Designing a minibinder for a bacterial RidA family protein

An arginine stands at one edge of the site on this bacterial RidA family protein, a long, charged side chain beside a largely nonpolar surface of strands. Facing that surface is a 63-residue minibinder built around four strands. All structures and binding effects described here are computed estimates that only experiments could confirm.

The target sequence is: MTIFTAIHPAGHSRPIGKYSPAVAVPIGAGRRLLFISGQVATDAGGAVLAPGDARAQTEIIFERLTSILHTAGGDLSALVSVVIYLRDIADFPAVSAVRNRVLAAPPPASTLVQVASLAEAGCVVEISGVAVIGEDGERG

The starting binder sequence is: GKLLARVVQPYITLDKDGEPMRVIEIIDFYEDEDPNYVNVKVTVYDMDGNELKKTEKRVRVKR

Computed backbone of the complex, before any changes:
């Protein structure tokens, strides 16, 4: 019996480590919670995209979040909570501007923190999230 | 509506002075009268139990 379903966005290579881009967990009444791993602006080979550029990295991250959500049968409006990890709090206005442009009302709850470092040099933004989605038409 | 699920998430965020503070986020998912929707309430508390933030959202779900 499987208690969750891993979500693998179309056109992405599978990770070489033991992690999923997101997992969907059934909660009854034909609903699933989607737990989304922290997304960063890297390519499939792990190279950092737009290094040091918080605005551009946030745009890339929201494109990745959109892809994950579409694979799971939802869209950005399914987000209910996000956590934004910043390397430098001074980048908050740039990140906030992108978030406010791409998210429809009502937006998800949003938590923002500055961290000492992200996993890859040149990554300055990471975003994780929780969503709710309907019954699964997805691929496992 | 009926409570479908509760997610409890501890975080460290920044207070009004920019200093770290611990909070607990509670995400409650409720049935909507329309089966195409779920009602979601997100409430954030400090460690003393004071409500810091509340967000409500009606989410359209697909079958």
């Amino acid at each position: 019996m499987t208690i969750f379903t891993a979500i693998h966005p179309a056109g992405h290579s599978r990770p070489i480590g033991k992690y999923s881009p997101a997992v969907a967990v059934p909660i009854g009444a034909g609903r699933r919670l989607l737990f989304i791993s922290g997304q960063v602006a890297t390519d499939a080979g792990g190279a950092v995209l737009a290094p040091g550029d918080a605005r551009a990295q946030t745009e890339i991250i929201f494109e990745r979040l959109t892809s994950i959500l579409h694979t799971a049968g939802g869209d950005l409006s399914a987000l209910v909570s996000v956590v934004i990890y910043l390397r430098d709090i001074a980048d908050f206005p740039a990140v906030s501007a992108v978030r406010n442009r791409v998210l429809a009302a009502p937006p998800p709850a949003s938590t923002l923190v500055q961290v000492a470092s992200l996993a890859e040099a040149g990554c300055v933004v990471e975003i994780s999230g929780v969503a709710v989605i309907g019954e699964d038409g997805e691929r496992g | 509506g009926k409570l479908l699920a509760r997610v409890v998430q501890p975080y460290i965020t920044l207070d009004k002075d920019g200093e770290p503070m611990r909070v607990i986020e509670i995400i409650d998912f409720y049935e909507d009268e329309d089966p195409n929707y779920v009602n979601v309430k997100v409430t954030v508390y400090d460690m003393d139990g004071n409500e810091l933030k509340k967000t409500e959202k009606r989410v359209r779900v697909k079958r």

Every substitution is in the binder, and each variant is made from the best design so far and compared with it.

1. If the Tyr11 to Phe variant were made, would it lose grip on the target? No, its grip is predicted to tighten. Both rings, on the binder's first strand, lie against target Val83 and Thr111, and binder Leu14 now also reaches target Ile89. Phenylalanine lacks only the hydroxyl of tyrosine, so this spot probably suits a ring with no polar group to bury. Phe11 is carried forward.

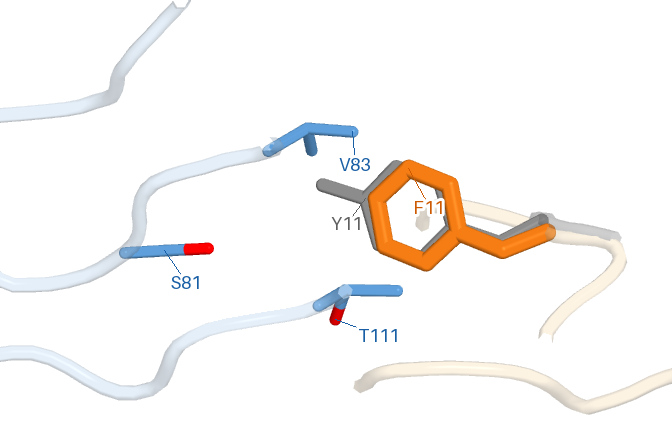
Tyr11 to Phe is shown near target Ser81, Val83 and Thr111, with the old side chain gray, the new one orange and target residues blue. These views use one predicted model apiece and draw its polar contacts as dashes; the text follows the consensus of the predictions, so the two can differ.

2. Is the variant with Phe29 to Trp and Glu31 to Arg a weaker or stronger partner for the target? Far weaker, the prediction suggests. Binder Phe29, on the second strand, nestles among target Leu33, Val80 and Val132, while Glu31, in a loop, only grazes target Ala29. The variant has no reliable bound structure. Tryptophan may be too bulky for that patch, or the charge reversal may be unwelcome, but the effects cannot be separated. Both are dropped.

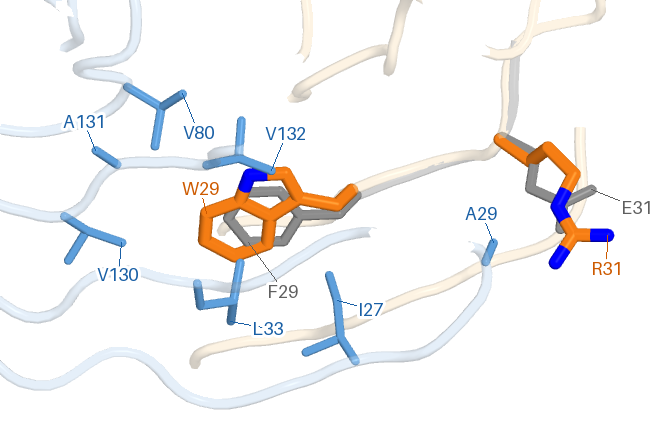
Phe29 to Trp and Glu31 to Arg are laid onto the earlier design's pose, near target Ala29, Leu33, Val80 and Val132.

3. The variant with Thr13 to Val and Asp28 to Glu binds about as well as the best design so far: true or false? False; it is predicted to bind worse. Binder Thr13 hydrogen-bonds to the backbone of target Leu112, whereas valine, similar in shape but without a hydroxyl, only brushes target Thr111 and Leu112. Binder Leu14 also loses target Ile89. Neither acid at binder position 28 keeps a target contact, so the lost bond is the likelier cause, though it is not tested alone. Neither substitution is kept.

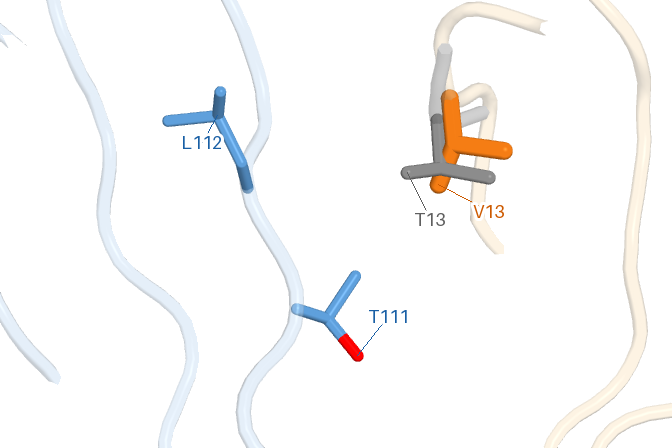
Thr13 to Val is shown beside target Thr111 and Leu112.

4. How does Ala5 to Leu affect the thermodynamic favorability of binding? The computed favorability drops sharply. Binder Ala5, on the first strand, sets its methyl group against target Ile27, and with leucine the complex cannot be placed with confidence. Although the partner is nonpolar, there may be room for only a small side chain. Ala5 stays.

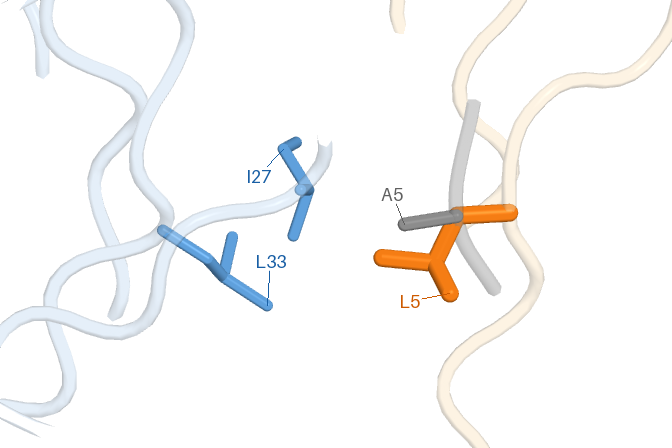
Ala5 to Leu is shown near target Ile27 and Leu33.

5. Is Leu14 to Pro together with Lys53 to Gln a neutral change for binding? No, it is predicted to be highly beneficial. On the binder's first strand, Leu14 touches target Ile89, while proline rests against target Leu112, and nearby binder Phe11 gains target Val113. On the fourth strand, Lys53 by now only skims target Ser110, and glutamine lightly touches target Ala109 and Ser110. Proline's rigid ring may settle the strand against the target, and removing a charge may help too, but the credit belongs to the pair. Both are carried forward.

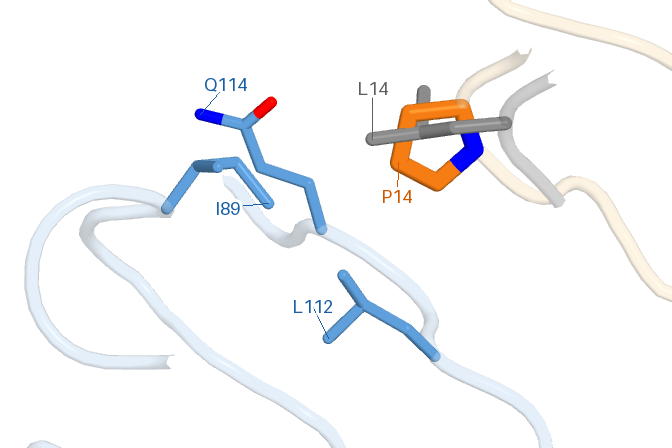
Leu14 to Pro is shown near target Ile89, Leu112 and Gln114.

6. Would the Lys2 to Ala variant lose grip on the target? No, its modelled grip stays about the same. This position lies in a loop at the start of the binder, where neither side chain holds a lasting contact with the target, which probably explains the indifference. The design keeps Lys2.

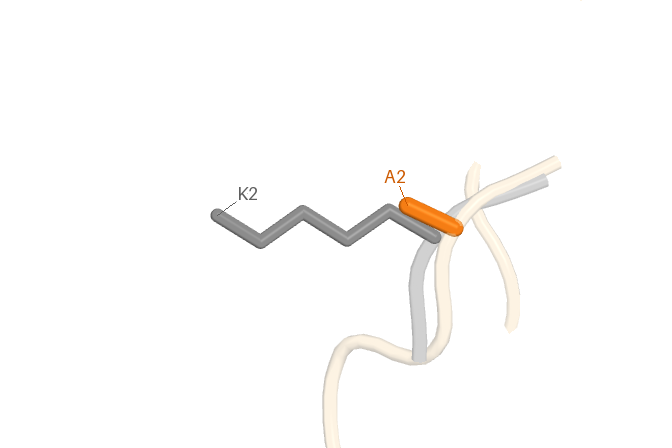
Lys2 to Ala is shown, with no target residue close enough to be drawn.

7. Is the Ile27 to Glu variant a weaker or stronger partner? Much weaker, by prediction. Binder Ile27, on the second strand, presses against target Val130, and the glutamate variant yields no trustworthy arrangement of the two proteins. The likely reason is that burying a carboxylate against nonpolar groups strips away its water and offers no compensating bond. Ile27 is retained.

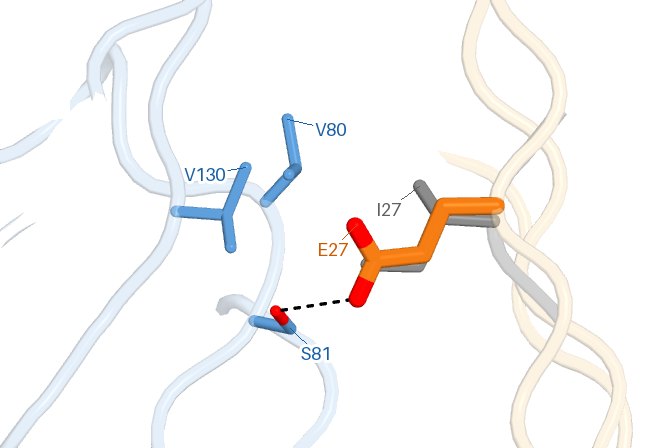
Ile27 to Glu is shown near target Val80, Ser81 and Val130.

8. Is it true that the Glu25 to Thr variant and the best design so far bind about equally? No; the variant is expected to bind worse. Binder Glu25, also on the second strand, hydrogen-bonds to target Ser81. Threonine loses that bond and makes only a glancing contact with target Thr111. It can form hydrogen bonds, but seems too short to reach the serine. Glu25 stays.

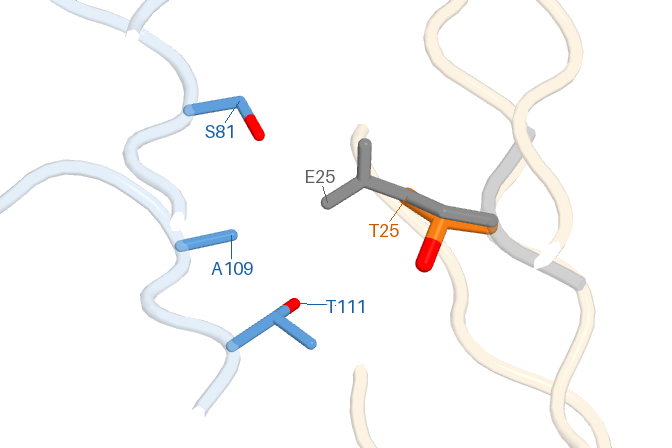
Glu25 to Thr is shown near target Ser81, Ala109 and Thr111.

9. What does Thr55 to Val do to the favorability of binding? It goes up in the calculation. Binder Thr55, on the fourth strand, scarcely meets target Ala109, but valine sits snugly against it. Binder Gln53 also closes onto that alanine and hydrogen-bonds to the backbone of target Ser110, while binder Val42 gains target Val80. Trading a hydroxyl for a methyl probably pays here because the partner is nonpolar and no hydrogen bond to the target is given up. Val55 is carried forward.

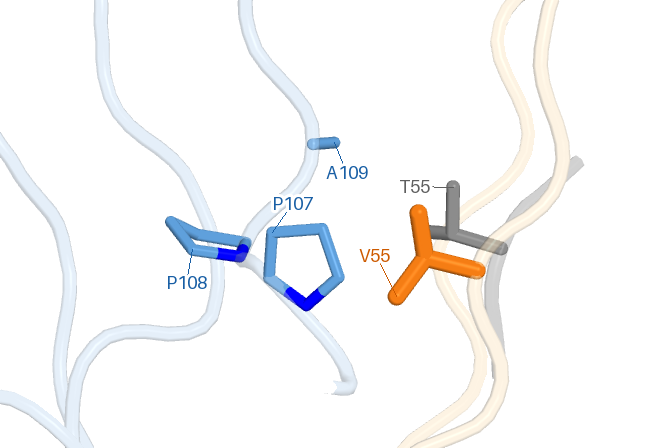
Thr55 to Val is shown near target Pro107, Pro108 and Ala109.

10. Is Val61 to His neutral as far as binding goes? No, it is predicted to be detrimental. Binder Val61, in the final loop, lies against target Arg31, Val132 and Ile133 and forms a backbone-to-backbone hydrogen bond with target Gly134. Histidine hydrogen-bonds to the arginine and still touches Ile133 and Gly134, but loses Val132 and the backbone bond. Binder Val38 also parts from the arginine, as does the like-charged binder Lys62. The new bond and eased repulsion apparently cannot repay the lost fit, and Val61 remains.

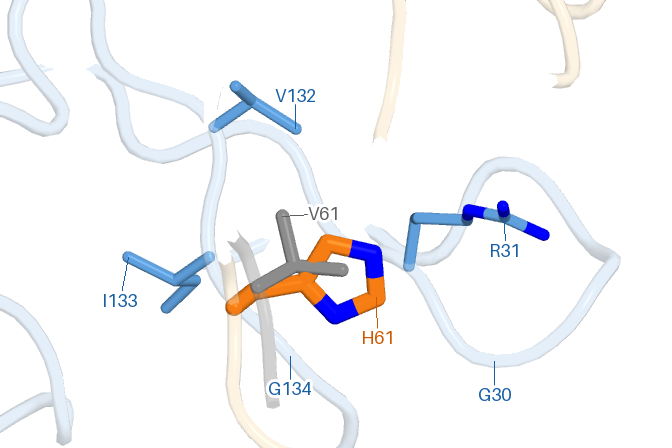
Val61 to His is shown near target Arg31, Val132, Ile133 and Gly134.

11. If the Val7 to Ile variant were made, would its grip loosen? No, the predicted grip is about the same. Binder Val7, on the first strand, leans on target Phe35, and the slightly longer isoleucine reaches target Leu33 as well. Either branched, nonpolar side chain seems adequate, and the added contact brings no clear gain. Val7 is kept.

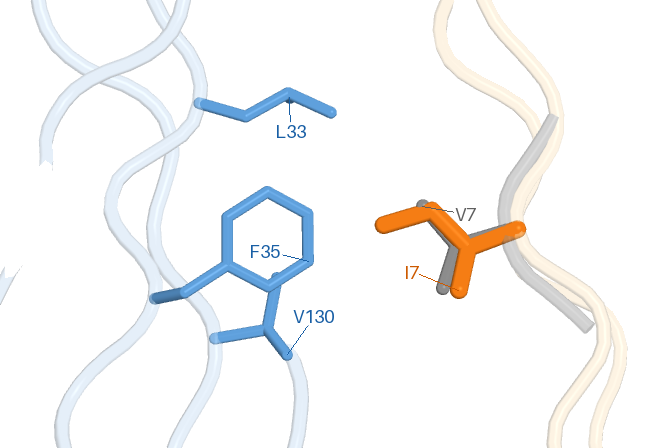
Val7 to Ile is shown near target Leu33, Phe35 and Val130.

12. Does Lys57 to Ile make a weaker or stronger partner? Weaker, it appears from the prediction. Binder Lys57, on the fourth strand, runs alongside target Pro106 and hydrogen-bonds to the backbone of target Ser77, Leu79 and Pro106, around the end of a helix. Isoleucine touches target Val80 and Pro106 but makes none of these bonds, and binder Lys62 again moves away from target Arg31. Backbone carbonyls at a helix end suit a positive amino group, which nonpolar contact probably cannot replace. Lys57 stays.

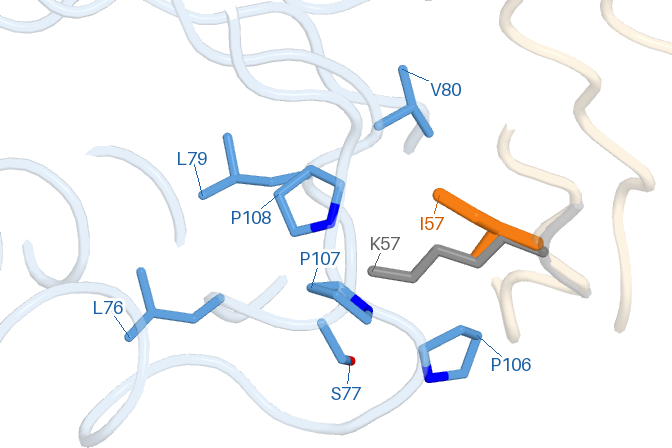
Lys57 to Ile is shown near target Ser77, Leu79, Val80 and Pro106.

13. The Gln9 to His variant binds about as well as the best design so far: true or false? False; its modelled binding is worse. Binder Gln9, on the first strand, lightly touches target Ser81 and Val130, and histidine only brushes the valine. Such faint contacts do not explain the decline. Gln9 is retained.

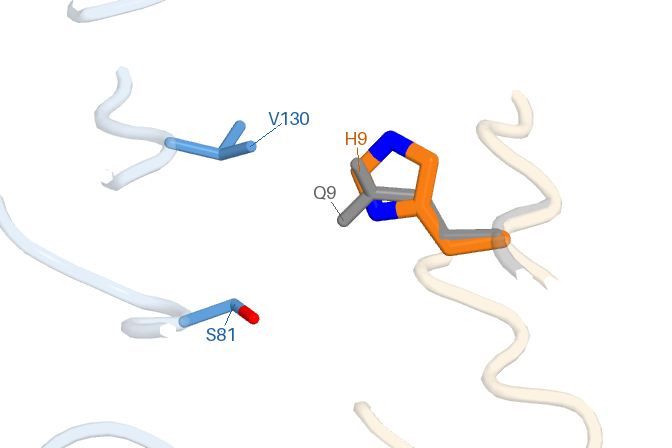
Gln9 to His is shown near target Ser81 and Val130.

14. How is the favorability of binding affected by Phe29 to Pro with Val59 to Ala? It is computed to fall steeply. Proline gives up the phenyl ring's hold on target Leu33, Val80 and Val132, touching target Ile27 instead. Binder Val59, on the fourth strand, meets target Ala78 and Val132, whereas alanine keeps no stable contact. Binder Val61 loses target Val132 too, and new contacts from binder Val40 to target Val132 and binder Lys57 to target Val80 do not rescue the variant. The pair probably hollows out the nonpolar interface, and proline may distort its strand, but neither can be blamed alone. Both are dropped.

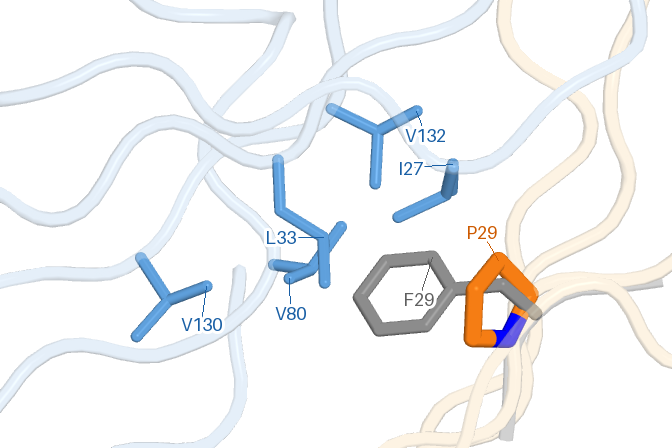
Phe29 to Pro is shown near target Ile27, Leu33, Val80 and Val132.

15. Is Pro14 to Lys a neutral change? No, the prediction finds it detrimental. In the best design so far, binder Pro14 rests against both target Ile89 and Leu112. Lysine leaves them to lie against target Gln114 and hydrogen-bond to it, while binder Lys62 shifts away from target Arg31. A flexible polar link seems a poor trade for proline's compact nonpolar fit. Pro14 stays.

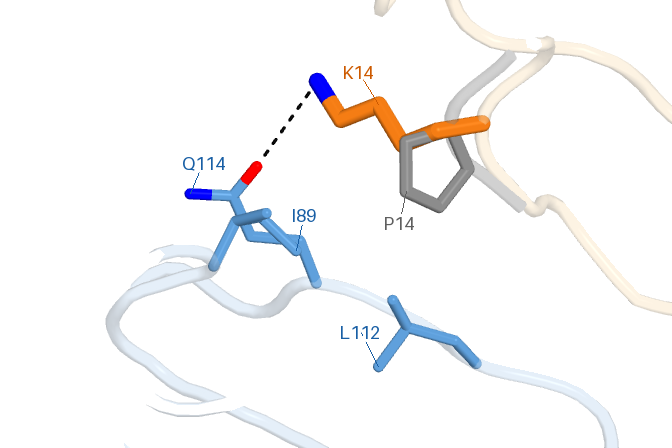
Pro14 to Lys is shown near target Ile89, Leu112 and Gln114.

16. Would a variant combining Pro14 to Lys with Glu33 to Asp lose grip? Yes, its grip is expected to loosen. The lysine again abandons target Ile89 and Leu112 for Gln114, this time without a hydrogen bond, and binder Phe11 loses target Val113. Neither acid at binder loop position 33 holds on to the target. Since the lysine is unfavorable by itself, it probably accounts for this result too. Neither substitution is kept.

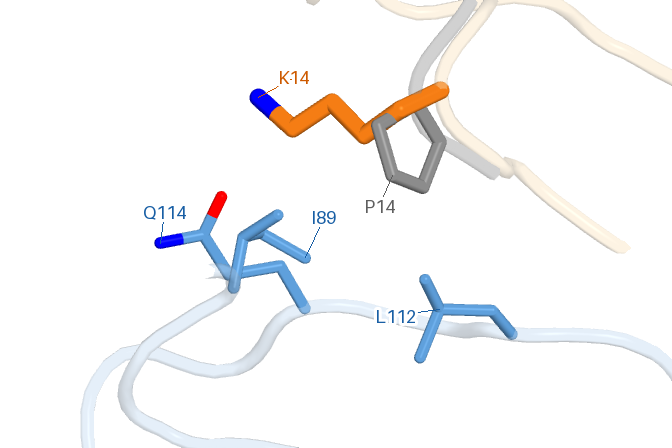
Pro14 to Lys, from the variant with two substitutions, is shown near target Ile89, Leu112 and Gln114.

17. Is the Lys57 to Val variant a weaker or stronger partner? Far weaker, as computed. Valine cannot reproduce the lysine's hydrogen bonds to the backbone of target Ser77, Leu79 and Pro106, and no dependable bound structure emerges. Isoleucine lacks the same bonds, so valine may fare worse still because it is shorter and offers less nonpolar contact in exchange. Lys57 is retained.

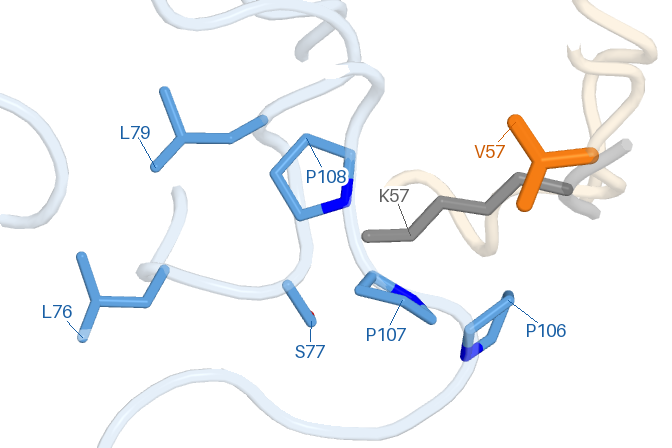
Lys57 to Val is shown near target Ser77, Leu79 and Pro106.

The best design overall is variant 9, which carries Tyr11 to Phe, Leu14 to Pro, Lys53 to Gln and Thr55 to Val. Its interface is modelled with confidence, and it is predicted to bind far better than the starting design.

Its sequence is: GKLLARVVQPFITPDKDGEPMRVIEIIDFYEDEDPNYVNVKVTVYDMDGNELQKVEKRVRVKR

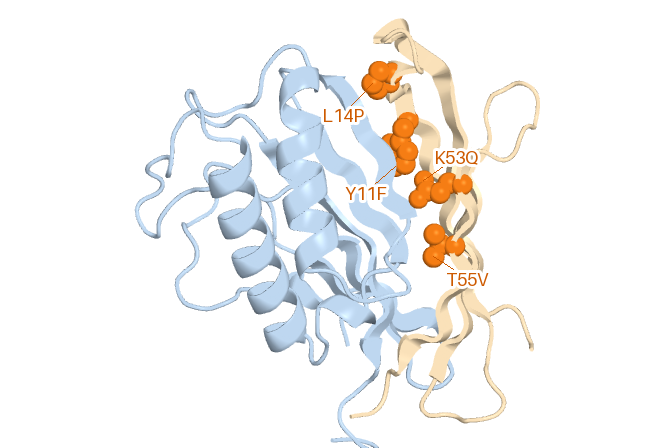
The final complex is shown with the target pale blue, the binder pale orange and the side chains that differ from the start as orange spheres.

What does this target want from a binder? The predictions favor nonpolar side chains sized to fit its strands. Binder Ile27 and Phe29 cover the patch formed by target Leu33, Val80, Val130 and Val132, supported by binder valines 38, 40, 42, 59 and 61. Toward target Ile27 and Phe35, they favor a small alanine at binder position 5 and accept valine or isoleucine at 7. Elsewhere they favor binder Phe11 against target Val83, Thr111 and Val113, binder Pro14 against target Ile89 and Leu112, and binder Val55 against target Ala109.

Polar groups are favored where they reach a specific partner: binder Lys57 to the backbone of target Ser77, Leu79 and Pro106, and binder Glu25 to target Ser81. With less direct evidence, the same goes for binder Thr13 and Gln53, which bond to the backbone of target Leu112 and Ser110. Target Arg31 is held by the backbone of binder Pro35 and Tyr37. The predictions argue against extra bulk at binder position 5, a negative charge at 27, a short side chain at 25, nonpolar replacements at 57, and trading a close nonpolar fit at 14 or 61 for a new hydrogen bond.